Interviewer: At the center of this site is a target glutamate that engages the binder through both backbone and side chain. The target is a Brix domain-containing ribosomal biogenesis protein from Methanomicrobiales: MTILTTSRRPTPELRTFARDLAFALGCDHINRGKAGLRDLEVRDPVFIFLEKQQEKTMLRLEVEGEVKGEVIISTWSIESREGAMQRGIFVSDQSVYDLLARYVPVTLKDDAEGTITFDGRQRRLYRCQIAR

The starting binder is a nanobody: DVQLVESGGGLVQPGGSLRLSCAASGDSFNLDYMGWYRQAPGKQRELVATITSGGSIDYADSVKGRFTISRDNAKNTVYLQMNSLRPEDTAVYYCNARDRISRAVYWHYWGQGTLVTVSS

The two are predicted to dock like this:
């Protein structure tokens, strides 16, 4: 079972990003509030953590208590989607695919280096750039 | 891929000492830090100590003054010298390393764990 969450007290922008990413991945988004994650009764959990670090956003993958890796996102833009919604995230980089693909729906897509895209709610289309 | 192999765990009396070792091997890697975590029965895995390739060290408060982490960059090996051991130090100790795969994409590797039991 995959759970997506943020650090405590996320900015509104990060919260919206997190909700739309969870929507794209077909997983649950959990608001942290003041509760700790160990209070959840989930077997074999996969966690995706989103945290703002300075001017960037860290995405961290944790599986059964083990951090598997991080991707640092420098920025994203939101466009209006004209076509049908596609589930999952689309990544240009093999290293990102190899990190995530066993745990969430990820597709390699021929695109500019460091690109991650996904479809959110209300026809939002996210295009993210991995930090340099 | 990077493989981590731990050694040095065992049974020891309270007040005793143990030295853990963890060697990293594999194809081309750039480990920006290595460290030790531990997991006691029924508890979550917790950080014990980390050391960066540049030598910066961080310890959990519970082990400061008793444990010493060190690193041999040439051998890609990290050590944990554990002195003045207490029963609450009983846990499986896991080696962790972070490899920088590309500019802002990082992978973590974990060892199989080595058991440390502190009991009279």
């Amino acid at each position: 079972m995959t759970i997506l969450t943020t650090s405590r007290r996320p900015t509104p922008e990060l919260r919206t990003f997190a909700r739309d990413l969870a929507f794209a991945l077909g997983c649950d988004h959990i608001n942290r509030g003041k509760a700790g994650l160990r209070d959840l009764e989930v077997r074999d959990p996969v966690f995706i953590f989103l945290e703002k670090q300075q001017e960037k956003t860290m995405l961290r993958l944790e599986v059964e208590g083990e951090v598997k890796g991080e991707v640092i996102i420098s920025t994203w833009s939101i466009e209006s989607r004209e076509g049908a919604m596609q589930r999952g995230i689309f990544v240009s980089d093999q290293s990102v695919y190899d990190l995530l693909a066993r745990y969430v729906p990820v597709t390699l897509k021929d695109d500019a280096e460091g690109t991650i895209t996904f479809d959110g709610r209300q026809r939002r289309l996210y295009r993210c750039q991995i930090a340099r | 891929d990077v493989q981590l192999v731990e050694s040095g765990g065992g049974l020891v009396q309270p007040g005793g000492s143990l030295r853990l070792s963890c060697a990293a091997s594999g194809d081309s890697f750039n480990l920006d830090y290595m460290g030790w975590y531990r997991q006691a029965p029924g508890k979550q895995r917790e950080l014990v100590a980390t050391i960066t390739s540049g030598g910066s060290i961080d310890y959990a408060d519970s082990v400061k003054g008793r444990f010493t982490i060190s690193r041999d960059n040439a051998k890609n090996t990290v050590y944990l010298q554990m002195n003045s051991l207490r029963p609450e130090d009983t846990a499986v100790y896991y080696c962790n390393a972070r490899d920088r795969i590309s500019r802002a994409v990082y992978w973590h590797y974990w060892g199989q764990g080595t058991l440390v039991t502190v009991s009279s």

How do they meet?

Designer: Every structure and binding change here is a computational prediction, with nothing measured in the lab. Numbering runs sequentially along each chain, without an antibody scheme.

That glutamate, Glu70, lies on a target strand alongside the binder's CDR3 loop. Binder Ala104, Tyr106 and His108 form backbone hydrogen bonds with target Ile72, Glu70 and Lys68, respectively, and binder Arg98 forms a salt bridge with Glu70. Binder Val105 and Trp107 reach a neighboring target helix, while the framework meets target Arg38, Glu66 and Val67.

Interviewer: Are R103E and A104L, together in CDR3, neutral as far as binding goes?

Designer: No, they're predicted to be highly detrimental. In the starting design, our baseline, binder Arg103 rests against target Arg132, and Ala104 against target Ile72 and Ala131. The variant has no reliable placement. Leucine may be too bulky for alanine's spot, but this trial can't separate the substitutions.

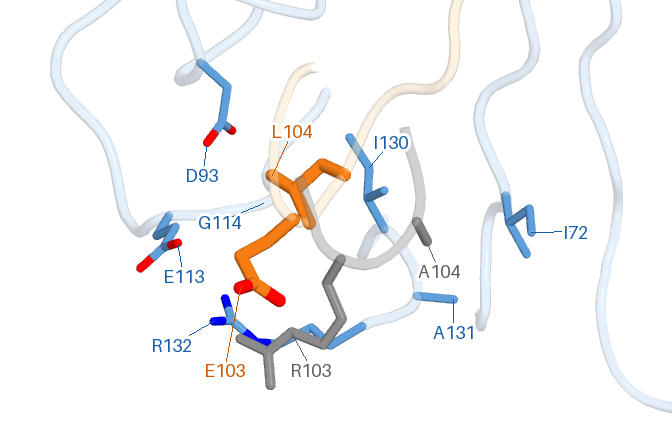
R103E and A104L near target Ile72, Ala131 and Arg132, with old side chains gray, new ones orange and target residues blue. Here and below, any dashes link polar atoms that lie close in one sampled model; only those that persist from model to model count as bonds in the text.

Interviewer: Do S102N and Y106T push affinity up or down?

Designer: Far down, in the prediction. Binder Ser102 only grazes target Ser95, while Tyr106 pairs with the backbone of target Glu70. Afterward, no convincing complex emerges. Threonine could make the same backbone bond, so losing the ring may matter, though Asn102 could also be responsible.

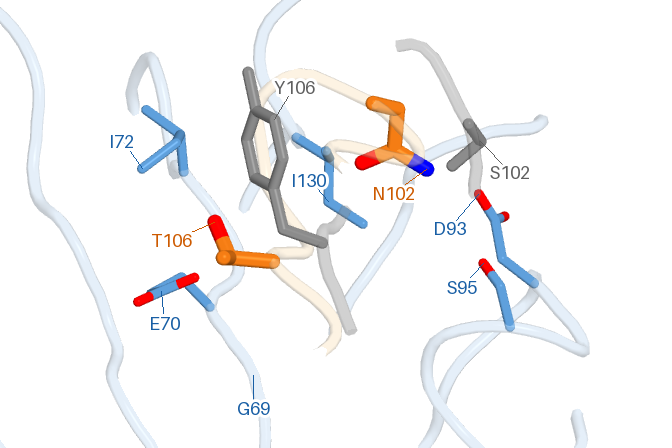
S102N and Y106T, overlaid on the earlier pose, near target Glu70, Ile72 and Ser95.

Interviewer: Would Y106W alone be a gain or a loss?

Designer: A large predicted loss. Tyrosine's backbone bond to target Glu70 gives way to an uncertain placement of the whole binder. Aromatic character alone seems insufficient, and the larger double ring may fit poorly beside the strand.

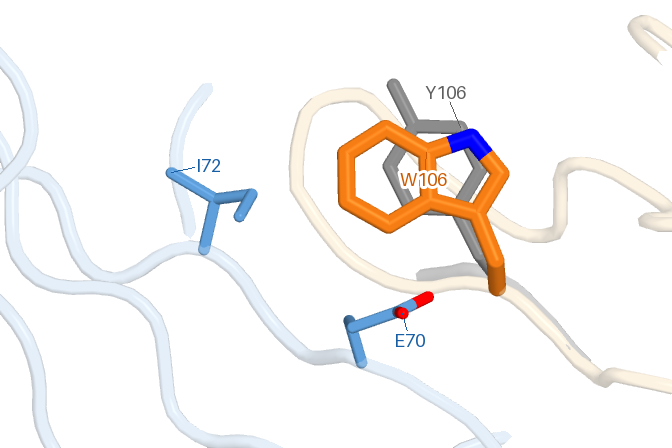
Y106W, overlaid on the earlier pose, beside target Glu70 and Ile72.

Interviewer: What about R103P with W107F? Worth it?

Designer: Probably, yes. A gain in binding is predicted, and both enter the baseline. Pro103 keeps the contact with target Arg132. Phe107 still lies against target Asp98 and Leu99, but lacks tryptophan's packing and hydrogen bond with target Ser95. Binder Ala104 picks up target Ile130, while binder Arg98 loses its salt bridge, Ile101 its packing against target Ser95, and Val105 its contact with target Val71.

Proline may stiffen the loop and relieve repulsion between two arginines, or the smaller ring may sit better against the helix. Neither substitution can take sole credit.

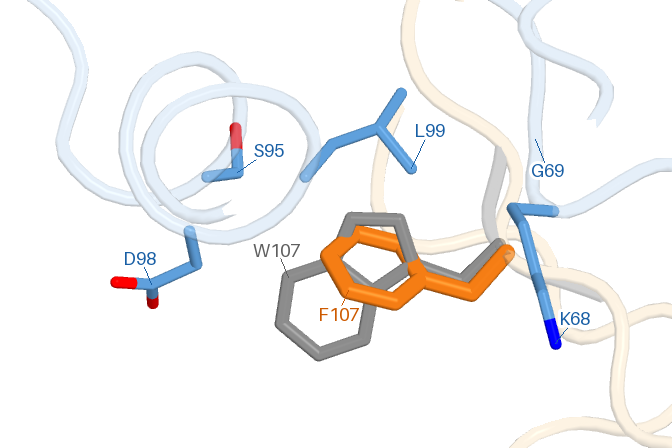
W107F near target Ser95, Asp98 and Leu99.

Interviewer: Is combining I101V with A104G a neutral change?

Designer: No, computed binding is far worse. Binder Ile101 only brushes target Ser95, whereas Ala104 bonds to target Ile72 and nestles against Ile130 and Ala131. The variant can't be placed reliably. Both substitutions trim a side chain, but alanine has more contact to lose.

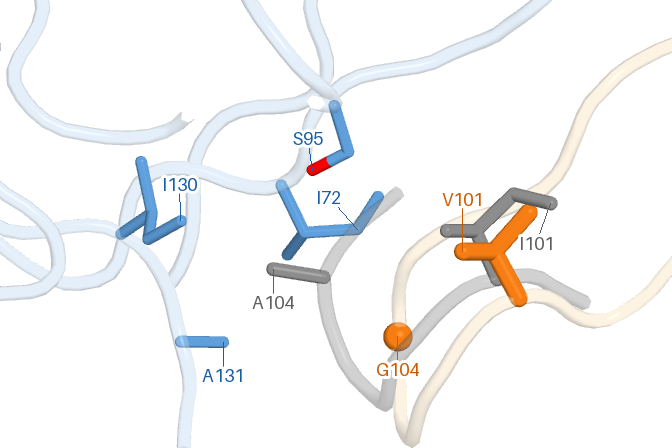
I101V and A104G, overlaid on the earlier pose, near target Ile72, Ser95 and Ile130.

Interviewer: And does A104G by itself move affinity up or down?

Designer: Sharply down, by prediction, again without a dependable pose, so it needs no help from I101V. Glycine removes the methyl group beside target Ile130 and Ala131. Its flexibility probably also makes the backbone pairing with target Ile72 harder to hold.

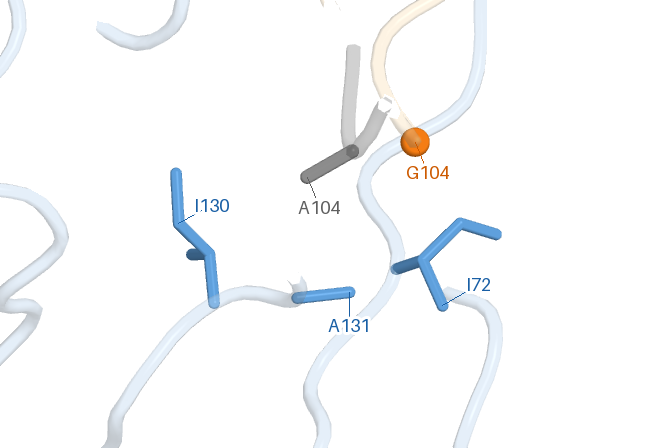
A104G, overlaid on the earlier pose, beside target Ile72, Ile130 and Ala131.

Interviewer: Would S28T in CDR1 plus I57K in CDR2 be a gain or a loss?

Designer: A heavy loss is predicted. Neither Ser28 nor Ile57 touches the target consistently, yet the variant has no trustworthy binding position. The contacts don't explain this result.

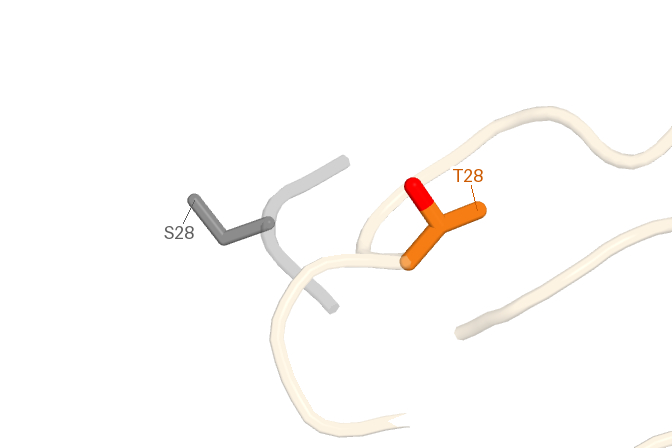
S28T, overlaid on the earlier pose, with no target residue close enough to draw.

Interviewer: Is Y106H with F107L worth making?

Designer: Probably not; binding is predicted to fall steeply. Binder Tyr106 bonds to and leans against target Glu70, and Phe107 covers target Asp98 and Leu99. With both changed, the arrangement is unresolved. A smaller, more polar ring at 106 or reduced helix coverage at 107 could be responsible.

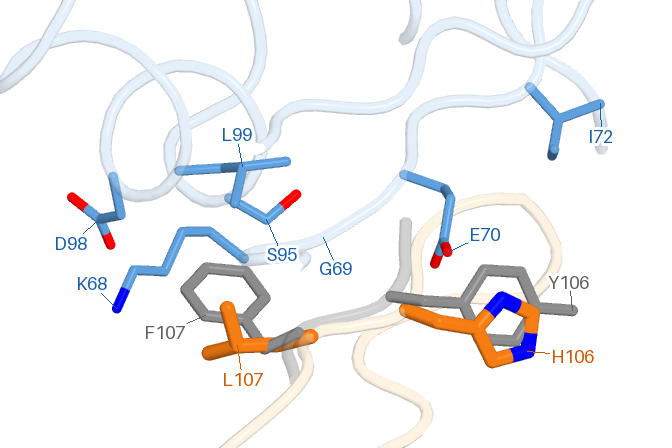
Y106H and F107L, overlaid on the earlier pose, near target Glu70, Asp98 and Leu99.

Interviewer: Are F107W and H108Q neutral together?

Designer: No, they're expected to be very damaging. Binder Phe107 meets the helix, while His108 contacts target Val67, Lys68 and Glu70, hydrogen bonding to the latter two. No credible pose remains. Tryptophan is accommodated in the starting design, so I suspect glutamine, although tryptophan could behave differently alongside Pro103.

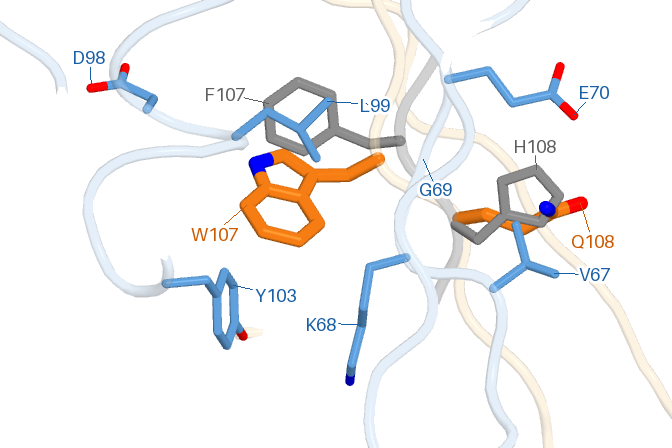
F107W and H108Q near target Val67, Lys68, Glu70 and Leu99.

Interviewer: What's your opinion of D99K in CDR3: affinity up or down?

Designer: Up, according to the prediction, and it joins the baseline. Neither aspartate nor lysine at binder position 99 makes a lasting target contact, so direct contacts offer no explanation. Reversing the charge might suit the site's acidic residues or alter the loop's preferred shape.

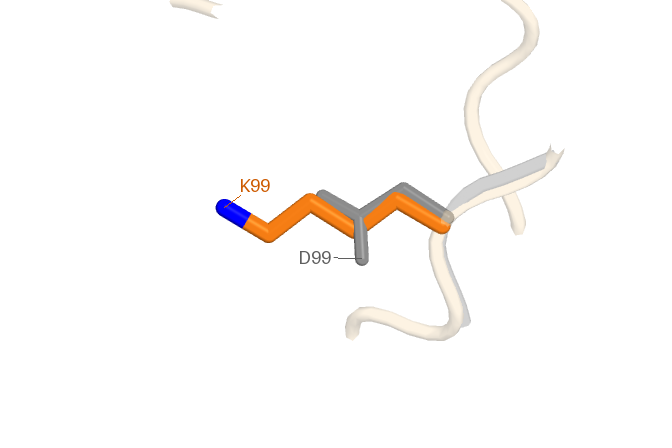
D99K, with no target residue close enough to draw.

Interviewer: Would F107P be a gain or a loss for binding?

Designer: A large computed loss. Phenylalanine's packing against target Asp98 and Leu99 disappears, and proline merely skims target Lys68 and Gly69. The binder shifts, and its His108 loses the hydrogen bond to target Glu70. Proline's constrained backbone plausibly distorts the paired stretch.

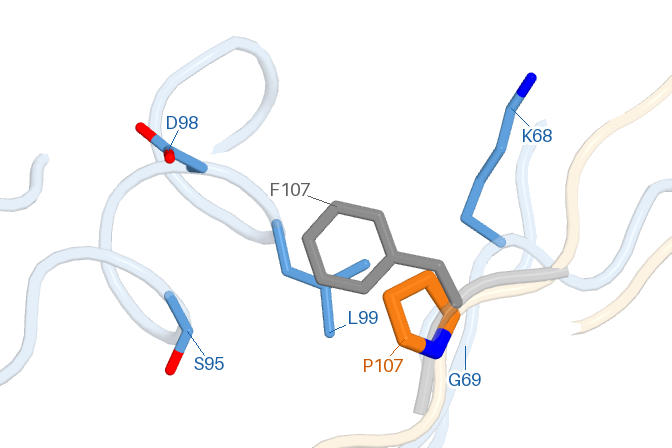
F107P near target Lys68, Gly69, Asp98 and Leu99.

Interviewer: How about F107L on its own? Worth it?

Designer: Not for binding; little change is expected, and the baseline keeps Phe107. Leucine trades packing against target Asp98 and Leu99 for light touches on Lys68, Gly69 and Leu99. Binder Tyr106 gains contact with target Ile72, and His108 with target Glu70, perhaps compensating. This casts suspicion on Y106H in the earlier pair, though the baseline differs.

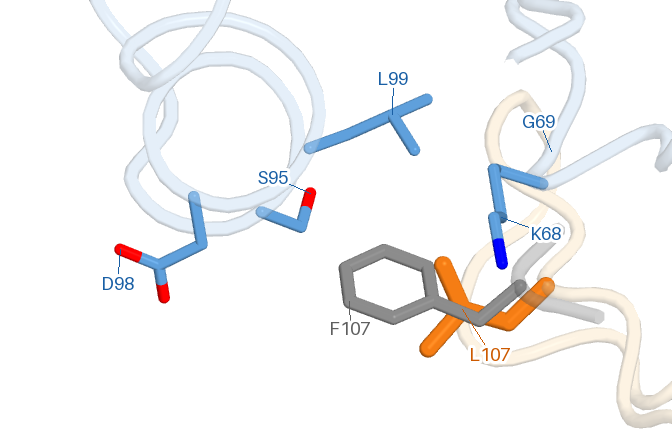
F107L near target Lys68, Gly69, Asp98 and Leu99.

Interviewer: Is L31I in CDR1, together with Y106F, neutral?

Designer: No, it's predicted to be beneficial, and both carry forward. Binder position 31 has no persistent target contact either way. Phe106 retains the backbone bond with target Glu70, binder His108 gains packing against that glutamate, and Phe107 loses its contact with target Asp98. Tyrosine's hydroxyl appears dispensable, but the gain could come from either substitution.

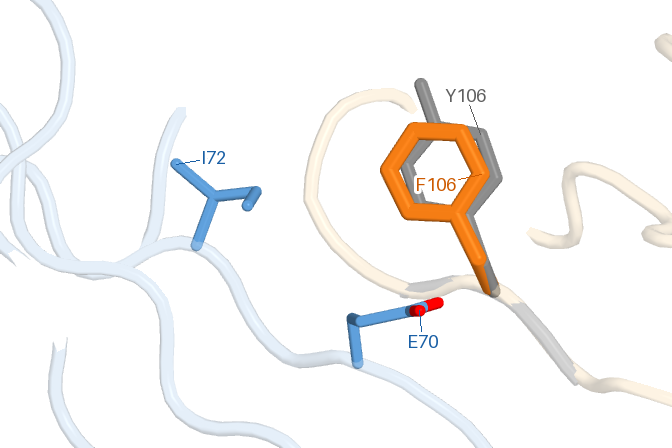
Y106F beside target Glu70 and Ile72.

Interviewer: Which way do R100L and A104G push affinity?

Designer: A long way down, as modelled. Binder position 100 makes no regular target contact as arginine or leucine. Gly104 loses alanine's bond to target Ile72 and its contacts with Ile130 and Ala131. The pose moves, and binder Arg45 loses its packing against target Glu66. That fits the result for glycine alone.

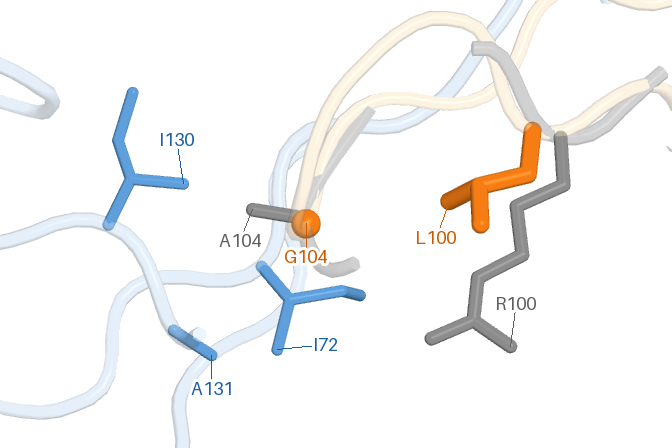
R100L and A104G, with target Ile72, Ile130 and Ala131.

Interviewer: Would A104G paired with F107Y be a gain or a loss?

Designer: A major predicted loss. The binder adopts a different pose: Gly104 bonds to the backbone of target Trp76 instead of Ile72, and Tyr107 meets target Ile78 where phenylalanine meets Leu99. New contacts need not mean improvement. With glycine present, tyrosine's own effect is unknown.

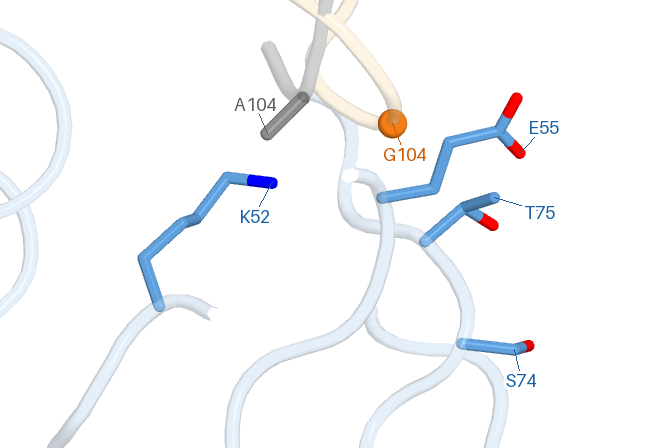
A104G, with the old binder overlaid on the new pose, near target Lys52, Glu55, Ser74 and Thr75.

Interviewer: And A104R with F107Y, is that worthwhile?

Designer: Probably not; predicted binding drops sharply. The baseline has Ala104 against target Ile130 and Ala131, and Phe107 against target Leu99, whereas the variant finds no reliable fit. Long, charged arginine seems ill suited to that nonpolar spot, although tyrosine may contribute.

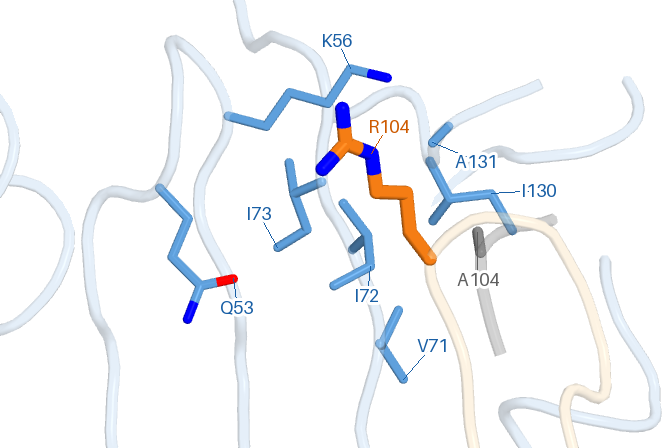
A104R, overlaid on the earlier pose, near target Ile72, Ile130 and Ala131.

Interviewer: Which design comes out best overall?

Designer: The one carrying L31I, D99K, R103P, Y106F and W107F. It has a confidently modelled interface and is predicted to bind far better than the start: DVQLVESGGGLVQPGGSLRLSCAASGDSFNIDYMGWYRQAPGKQRELVATITSGGSIDYADSVKGRFTISRDNAKNTVYLQMNSLRPEDTAVYYCNARKRISPAVFFHYWGQGTLVTVSS

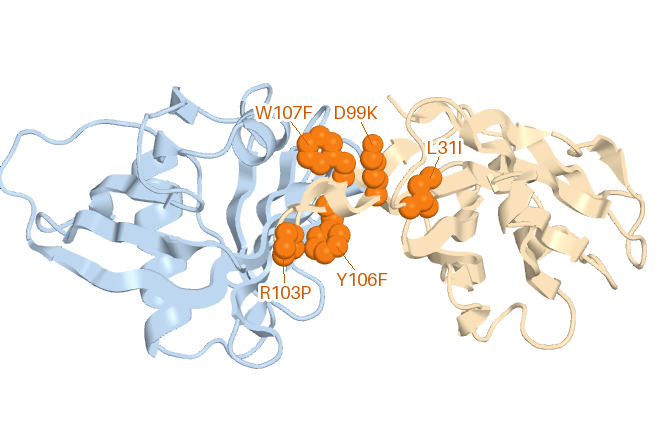
The final complex, with the target pale blue, the binder pale orange and side chains that differ from the start as orange spheres.

Interviewer: So what does this target want from a binder?

Designer: The predictions favor a CDR3 whose backbone pairs with target Lys68, Glu70 and Ile72. At binder position 104 they favor alanine, small but able to reach target Ile130 and Ala131. At 106 they favor a six-membered aromatic ring, phenylalanine or tyrosine. Position 107 suits a hydrophobic side chain toward target Leu99, with phenylalanine and leucine about equal, and His108 supplies packing and hydrogen bonds.

The favored design also has Pro103 against target Arg132, and lysine at binder position 99. Binder Val105 and framework Gln44, Arg45 and Trp110 complete the interface, though no trial varies them.

The predictions argue against glycine at 104, tryptophan at 106 and proline at 107. From paired substitutions only, they also discourage bulky residues at 104, smaller polar ones at 106, and replacing His108 with glutamine.